# Mutating an antibody against a bacterial PilZ domain protein

The target is a PilZ domain-containing protein from bacteria.

Target sequence: MFIEKRKYPRISFKLPIKLSEYDYDIVTETRNISGNGVYCTVDKELAPMTKLKIIMLIPFKKNAKKTLKKVICRGVVIRKEHTDNTNRYKHNIAIYFTEIKESDRKLILSYISSSLKETAQ

Starting antibody Fv, numbered sequentially along each chain: VH: QVQLVESGGGVVQPGRSLRLSCASSGFTSSTDMMHWVRQPPGKGLEWVAFILYNGKHKYYSDSVKGRFTISRDNSKNTVYLQMNSLRAEDTALYYCARARFNEDGTLTFDYWGQGTLVTVSS VL: EIVLTQSPSSLSASVQDRVTITCRASQVIVFALAWFQQKPGKAPKLLIYAASNLQSGVPSRFRGSGSGTDFTLTISSLQPEDFATYYCQQDVGQGITFGGGTKVDIK

The structures and binding effects described here may be plausible, but all of them are computed and none has been measured.

## 1. L:Q94F

The first mutation is in CDR-L3 (H: and L: mark the antibody's heavy and light chains, and residues without a prefix belong to the target). L:Q94 only grazes R105, on a target helix. With phenylalanine in its place, the modelled interaction gets stronger, and this mutant becomes the parent sequence, the one on which later mutations are made and against which they are judged.

L:F94 lies against the strand residues Y96, F97 and T98 and reaches I100 in the loop beyond. An aromatic ring probably suits this largely nonpolar patch better than a polar amide does. The whole pose shifts too: the backbone hydrogen bond at H:G105 moves from S34 to N36, H:Y59 leaves Y96, and L:V92 leaves L109. The gain may therefore reflect the new seating as well as the ring itself.

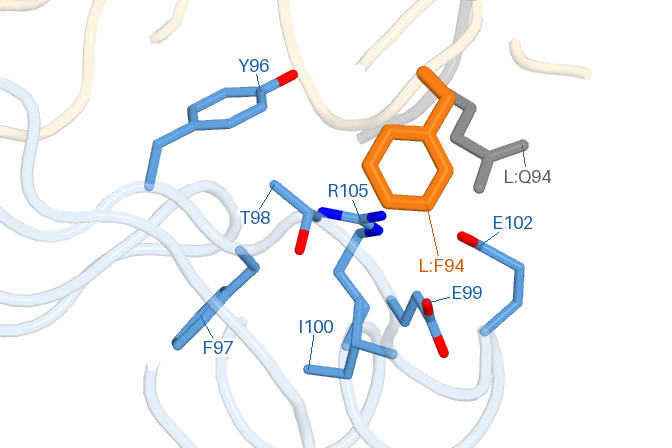
L:Q94F beside Y96, F97, T98, I100 and R105, with the old side chain in gray, the new one in orange and target residues in blue. The close-ups each come from a single predicted structure, whose polar contacts are dashed; a bond that most other predictions lack is treated as absent in the text.

## 2. H:E103R

In CDR-H3, H:E103 rests against Y39, and in the starting model it also sits close to the like-charged E81. Reversing its charge with arginine is expected to reduce affinity sharply, so the parent sequence stays as it is.

The mutant has no reliable docked position, which leaves no new contacts to interpret. A positive charge might look attractive near E81, but R79 is also in the neighborhood, and arginine is longer than glutamate. Either repulsion or crowding could be responsible.

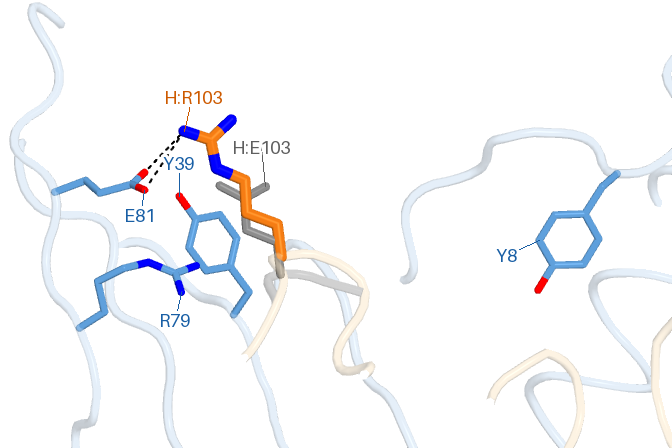
H:E103R with target residues Y8, Y39, R79 and E81.

## 3. H:L52W

H:L52, in CDR-H2, is one of several heavy-chain side chains gathered around Y96. The tryptophan mutant is expected to be a far weaker binder and is set aside.

The prediction does not settle on a convincing complex. With H:M33, H:F50 and H:F101 also touching Y96, the space that holds a leucine may simply be too small for an indole. A hydrophobic site does not necessarily have room for a larger hydrophobic residue.

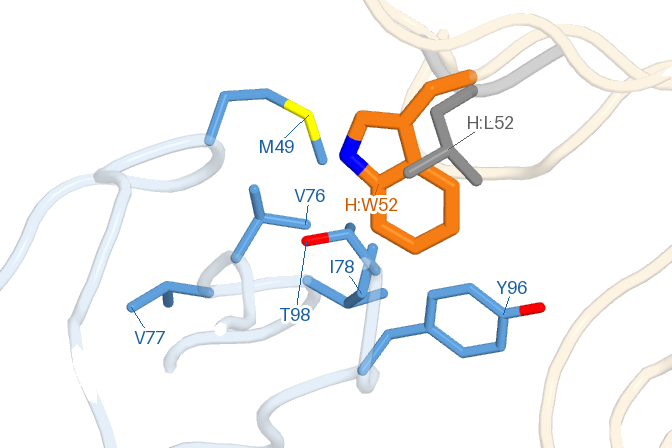
H:L52W, superimposed on the parent's pose, with M49, V76, I78, Y96 and T98.

## 4. H:H57N

Further along CDR-H2, H:H57 contacts T98 on the target's sheet. Changing it to asparagine is expected to enhance affinity, and the mutation joins L:Q94F in the parent sequence.

H:N57 touches the same threonine, so the contacts alone do not account for the improvement. A compact, neutral amide may fit beside the polar T98 more comfortably than an imidazole ring. Asparagine also tolerates a wide range of backbone angles, which could help the loop.

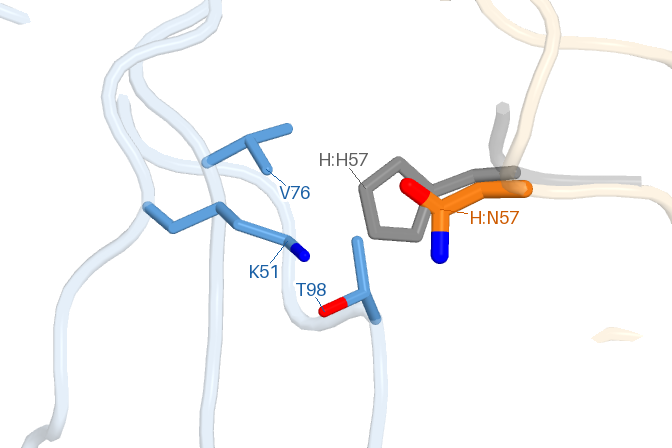
H:H57N with target residues K51, V76 and T98.

## 5. H:N57P

The newly installed H:N57, which sits against T98, now becomes proline. The modelled interaction gets much weaker, and asparagine stays.

Proline still reaches T98, just as histidine and asparagine do, so a change of partner cannot explain the drop. The backbone is a likelier cause. Proline restricts its rotation and lacks the amide hydrogen, and either feature could disturb the shape of CDR-H2.

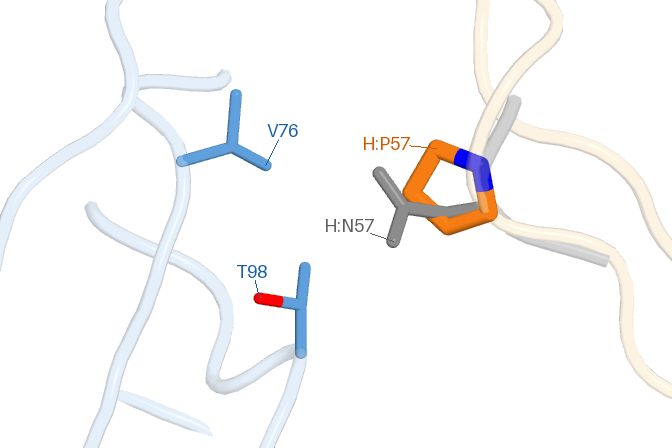
H:N57P with target residues V76 and T98.

## 6. L:G93N

L:G93 in CDR-L3 forms a backbone hydrogen bond with N36, a loop residue of the target. An asparagine here is expected to reduce affinity severely, and the parent sequence keeps its glycine.

No dependable binding pose emerges for this mutant. Having no side chain, glycine can approach a surface closely and adopt conformations that are costly for other residues. CDR-L3 may need that closeness or freedom to meet N36 while placing the adjacent L:F94 on the sheet.

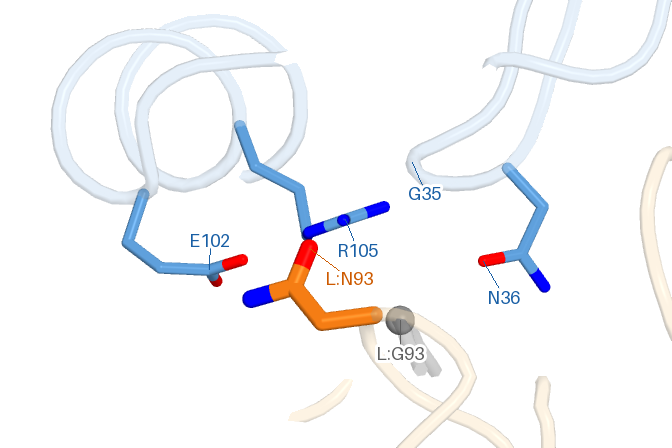
L:G93N, overlaid on the parent's pose, with G35, N36, E102 and R105.

## 7. H:G105L

Another glycine, H:G105 in CDR-H3, also makes a backbone hydrogen bond with N36 and is here replaced by leucine. This mutant is expected to be a much stronger binder. It becomes the parent sequence, which now carries L:Q94F + H:H57N + H:G105L.

H:L105 nestles against the strand residues N32, I33, S34, V38 and Y39, and its backbone hydrogen bond is now with S34. Elsewhere, L:D91 gains a further hydrogen bond to N36, while H:E103 lets go of Y39. The leucine probably covers a patch of sheet that glycine leaves bare, burying nonpolar surface without giving up a backbone anchor. The contrast with L:G93 is instructive: two glycines that bond to the same target residue can differ greatly in whether they accept a side chain.

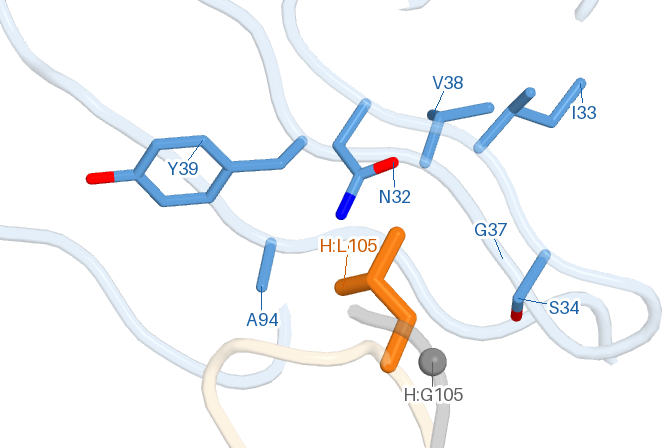
H:G105L with target residues N32, I33, S34, V38 and Y39.

## 8. H:F50M

H:F50 in CDR-H2 leans on Y96. When it is swapped for methionine, the modelled interaction is essentially unchanged, and the parent sequence is retained.

H:M50 meets the same tyrosine. Its flexible, sulfur-containing side chain is well suited to lying against aromatic rings, which suggests that this position needs nonpolar contact more than it needs a ring of its own.

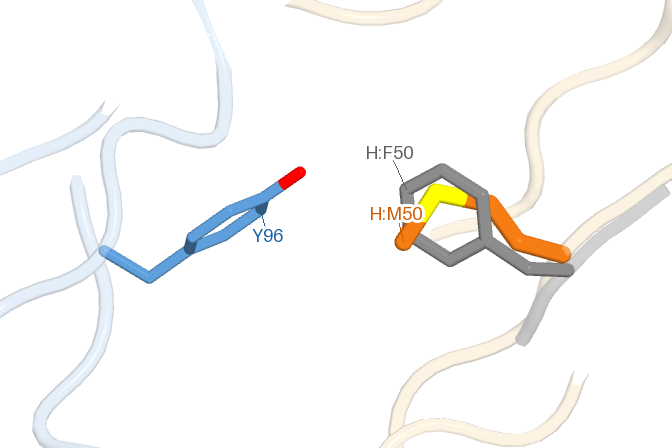
H:F50M with target residue Y96.

## 9. H:F101W

H:F101 in CDR-H3 sits centrally, touching N36, I78, A94 and Y96 and making a backbone hydrogen bond with R79. Enlarging it to tryptophan is expected to reduce affinity, so the mutation is not carried forward.

H:W101 keeps N36, A94 and Y96 and adds G37 and I95, but it loses I78 and the bond to R79. The extra hydrogen bond between L:D91 and N36 disappears as well. The larger ring system seems to fit only by sitting differently, drawing away from I78 and unsettling the arrangement around N36.

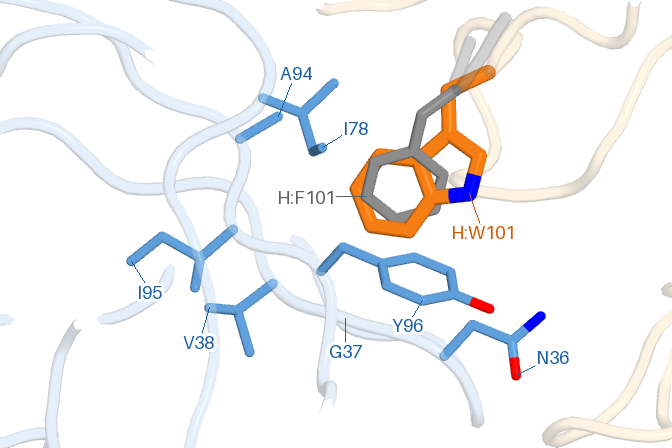
H:F101W with target residues N36, G37, I78, A94, I95 and Y96.

## 10. L:S52Q

In CDR-L2, L:S52 lightly brushes K7 and Y8, in a loop near the target's N-terminus. The glutamine mutant is expected to bind about as well as the parent sequence, which remains in place.

The longer side chain makes firmer contact with K7. That lysine is at the rim of the interface and is probably mobile and exposed to water, so touching it may be worth little.

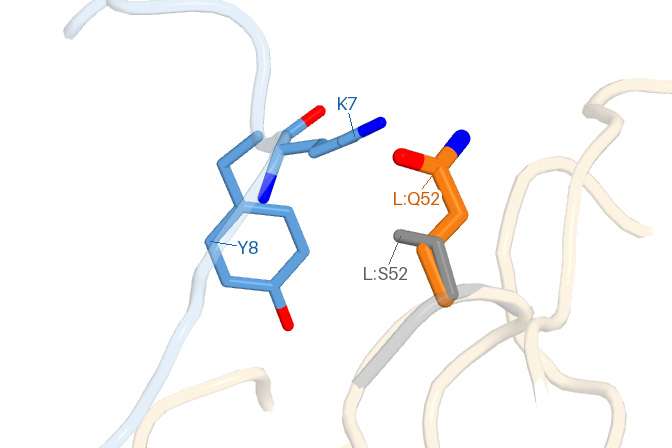
L:S52Q with target residues K7 and Y8.

## 11. H:T31H

H:T31 in CDR-H1 lies against the strand residues I78 and R79. Histidine at this position leaves the predicted affinity about where it was, and the mutation is not adopted.

H:H31 preserves both contacts and adds a hydrogen bond to the backbone of I78. A new hydrogen bond often just replaces one that each partner previously made with water, which may be why this one brings no net benefit.

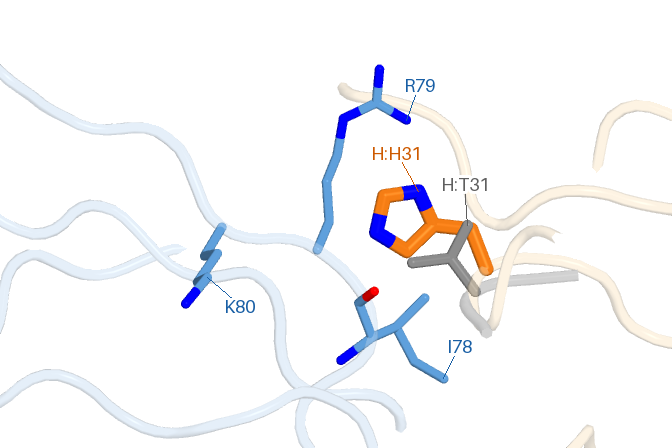
H:T31H with target residues I78, R79 and K80.

## 12. H:F101L

This mutant returns to H:F101, with its contacts to N36, I78, A94 and Y96 and its backbone bond to R79, and substitutes leucine. The modelled interaction is neither clearly stronger nor clearly weaker, so phenylalanine stays.

H:L101 retains only the contact with I78, and it is surprising that such a loss costs so little. Both leucine and tryptophan give up the bond to R79, so that bond alone cannot explain why tryptophan does worse. A reading that fits all three residues is that the site favors a nonpolar group touching I78 and tolerates spare room better than excess bulk.

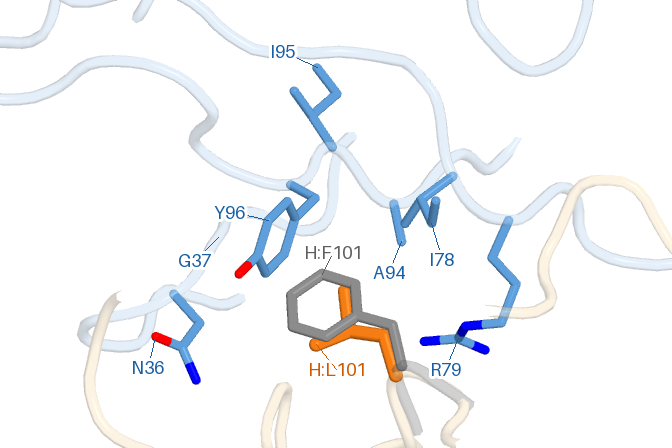
H:F101L with target residues N36, I78, R79, A94 and Y96.

## 13. H:N102W

The next residue in CDR-H3, H:N102, makes only glancing contact with R79. Tryptophan is expected neither to enhance nor to reduce affinity appreciably, and the parent sequence is unchanged.

H:W102 spreads across Y39, R79, K80, N92, I93 and A94. Nearby, H:E103 regains Y39 and forms a backbone hydrogen bond with N32, and H:L105 picks up G37. However, H:T31 comes away from I78 and R79, and H:Y59 loses a hydrogen bond to the backbone of T98. The gains in CDR-H3 appear to be offset by losses in the other heavy-chain loops.

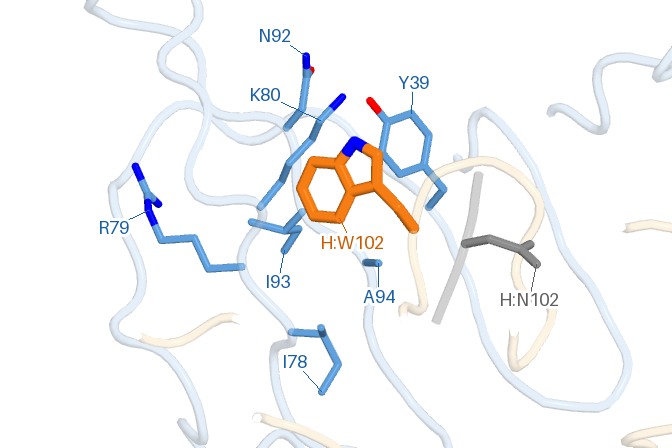
H:N102W with target residues Y39, R79, K80, N92, I93 and A94.

## 14. H:Y53I

H:Y53 in CDR-H2 covers M49. With isoleucine here, the antibody is expected to be a comparable binder, and the tyrosine is kept.

H:I53 also rests on M49, suggesting that either an aromatic or an aliphatic partner suits the methionine. Other contacts rearrange with no apparent net effect: L:N53 reaches R6, while H:T31 slips off R79 and H:M33 off I78.

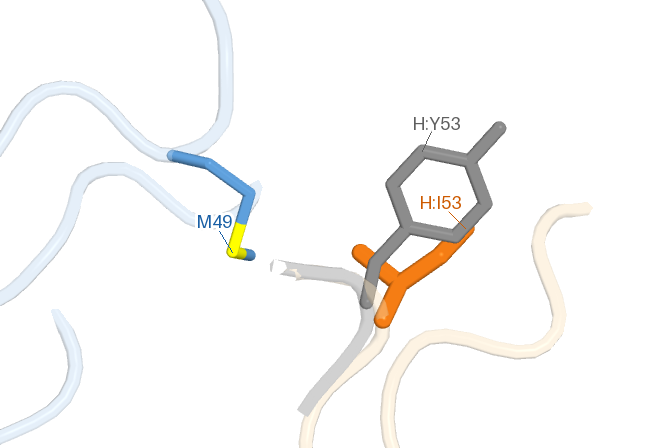
H:Y53I with target residue M49.

## 15. L:N53S

L:N53 in CDR-L2 is only just within reach of K7. Shortening it to serine makes no real difference to the modelled interaction, and the parent sequence stands.

L:S53 has no persistent contact with the target. Together with L:S52Q, this suggests that gaining or losing a little contact with K7 hardly matters.

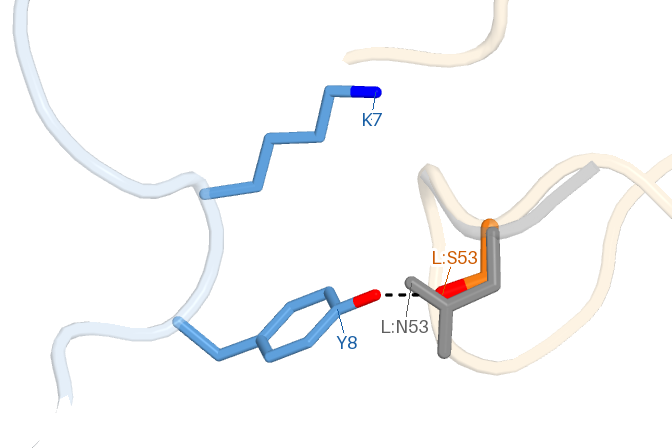
L:N53S with target residues K7 and Y8.

## 16. L:V30A

L:V30 in CDR-L1 touches L109 and I112 on the target's C-terminal helix. Trimming it to alanine leaves the expected affinity much the same, so valine remains.

L:A30 holds on to I112 but no longer reaches L109, which L:V28 now contacts. The neighboring valine may compensate by keeping this hydrophobic face of the helix covered.

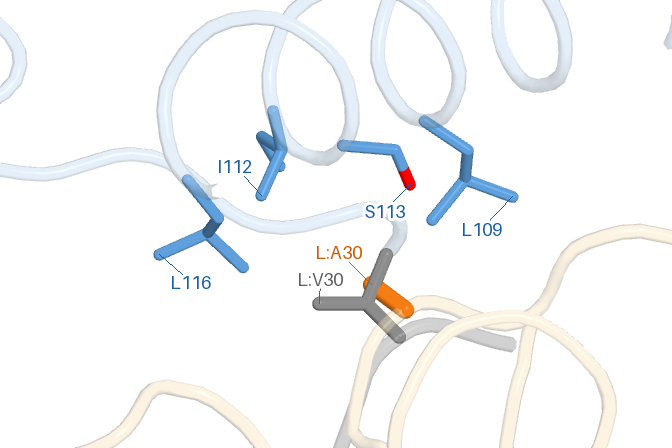
L:V30A with target residues L109, I112, S113 and L116.

## What this target wants from a binder

The best design is L:Q94F + H:H57N + H:G105L. It has a confidently predicted interface and is expected to be a much stronger binder than the starting antibody.

Final sequence: VH: QVQLVESGGGVVQPGRSLRLSCASSGFTSSTDMMHWVRQPPGKGLEWVAFILYNGKNKYYSDSVKGRFTISRDNSKNTVYLQMNSLRAEDTALYYCARARFNEDLTLTFDYWGQGTLVTVSS VL: EIVLTQSPSSLSASVQDRVTITCRASQVIVFALAWFQQKPGKAPKLLIYAASNLQSGVPSRFRGSGSGTDFTLTISSLQPEDFATYYCQQDVGFGITFGGGTKVDIK

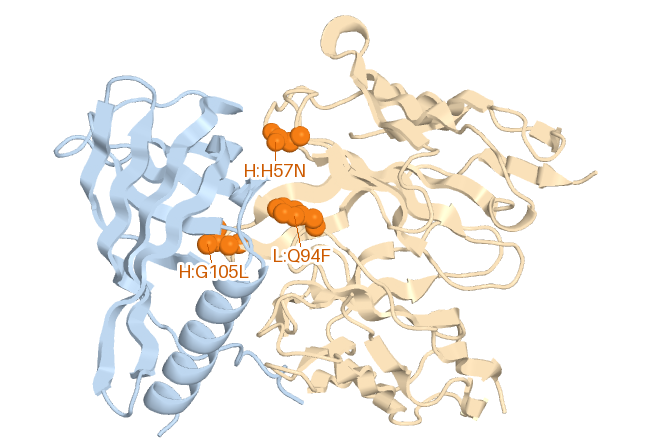
The final complex, with the target in pale blue, the antibody in pale orange and the side chains that differ from the start as orange spheres.

The predictions favor nonpolar side chains that cover underused parts of the target's sheet. The largest step comes from leucine at H:105, against N32 to S34, V38 and Y39, with phenylalanine at L:94 helping along Y96 to T98. Between these patches, N36 is held by hydrogen bonds from L:D91 and the backbone of L:G93, a position best left as glycine.

Around I78 and Y96, the models prefer hydrophobic residues of moderate size: leucine at H:52, phenylalanine or methionine at H:50, and phenylalanine or leucine at H:101. Beside T98, the small polar asparagine does best of the residues tried at H:57. The contacts with M49, the C-terminal helix and the N-terminal loop tolerate the changes tested, without any predicted gain.

The substitutions the predictions disfavor are tryptophan at H:52 or H:101, proline at H:57, arginine at H:103 and asparagine at L:93. Extra contacts are no guarantee of stronger predicted binding, particularly when they lie at the rim or come at the expense of contacts elsewhere.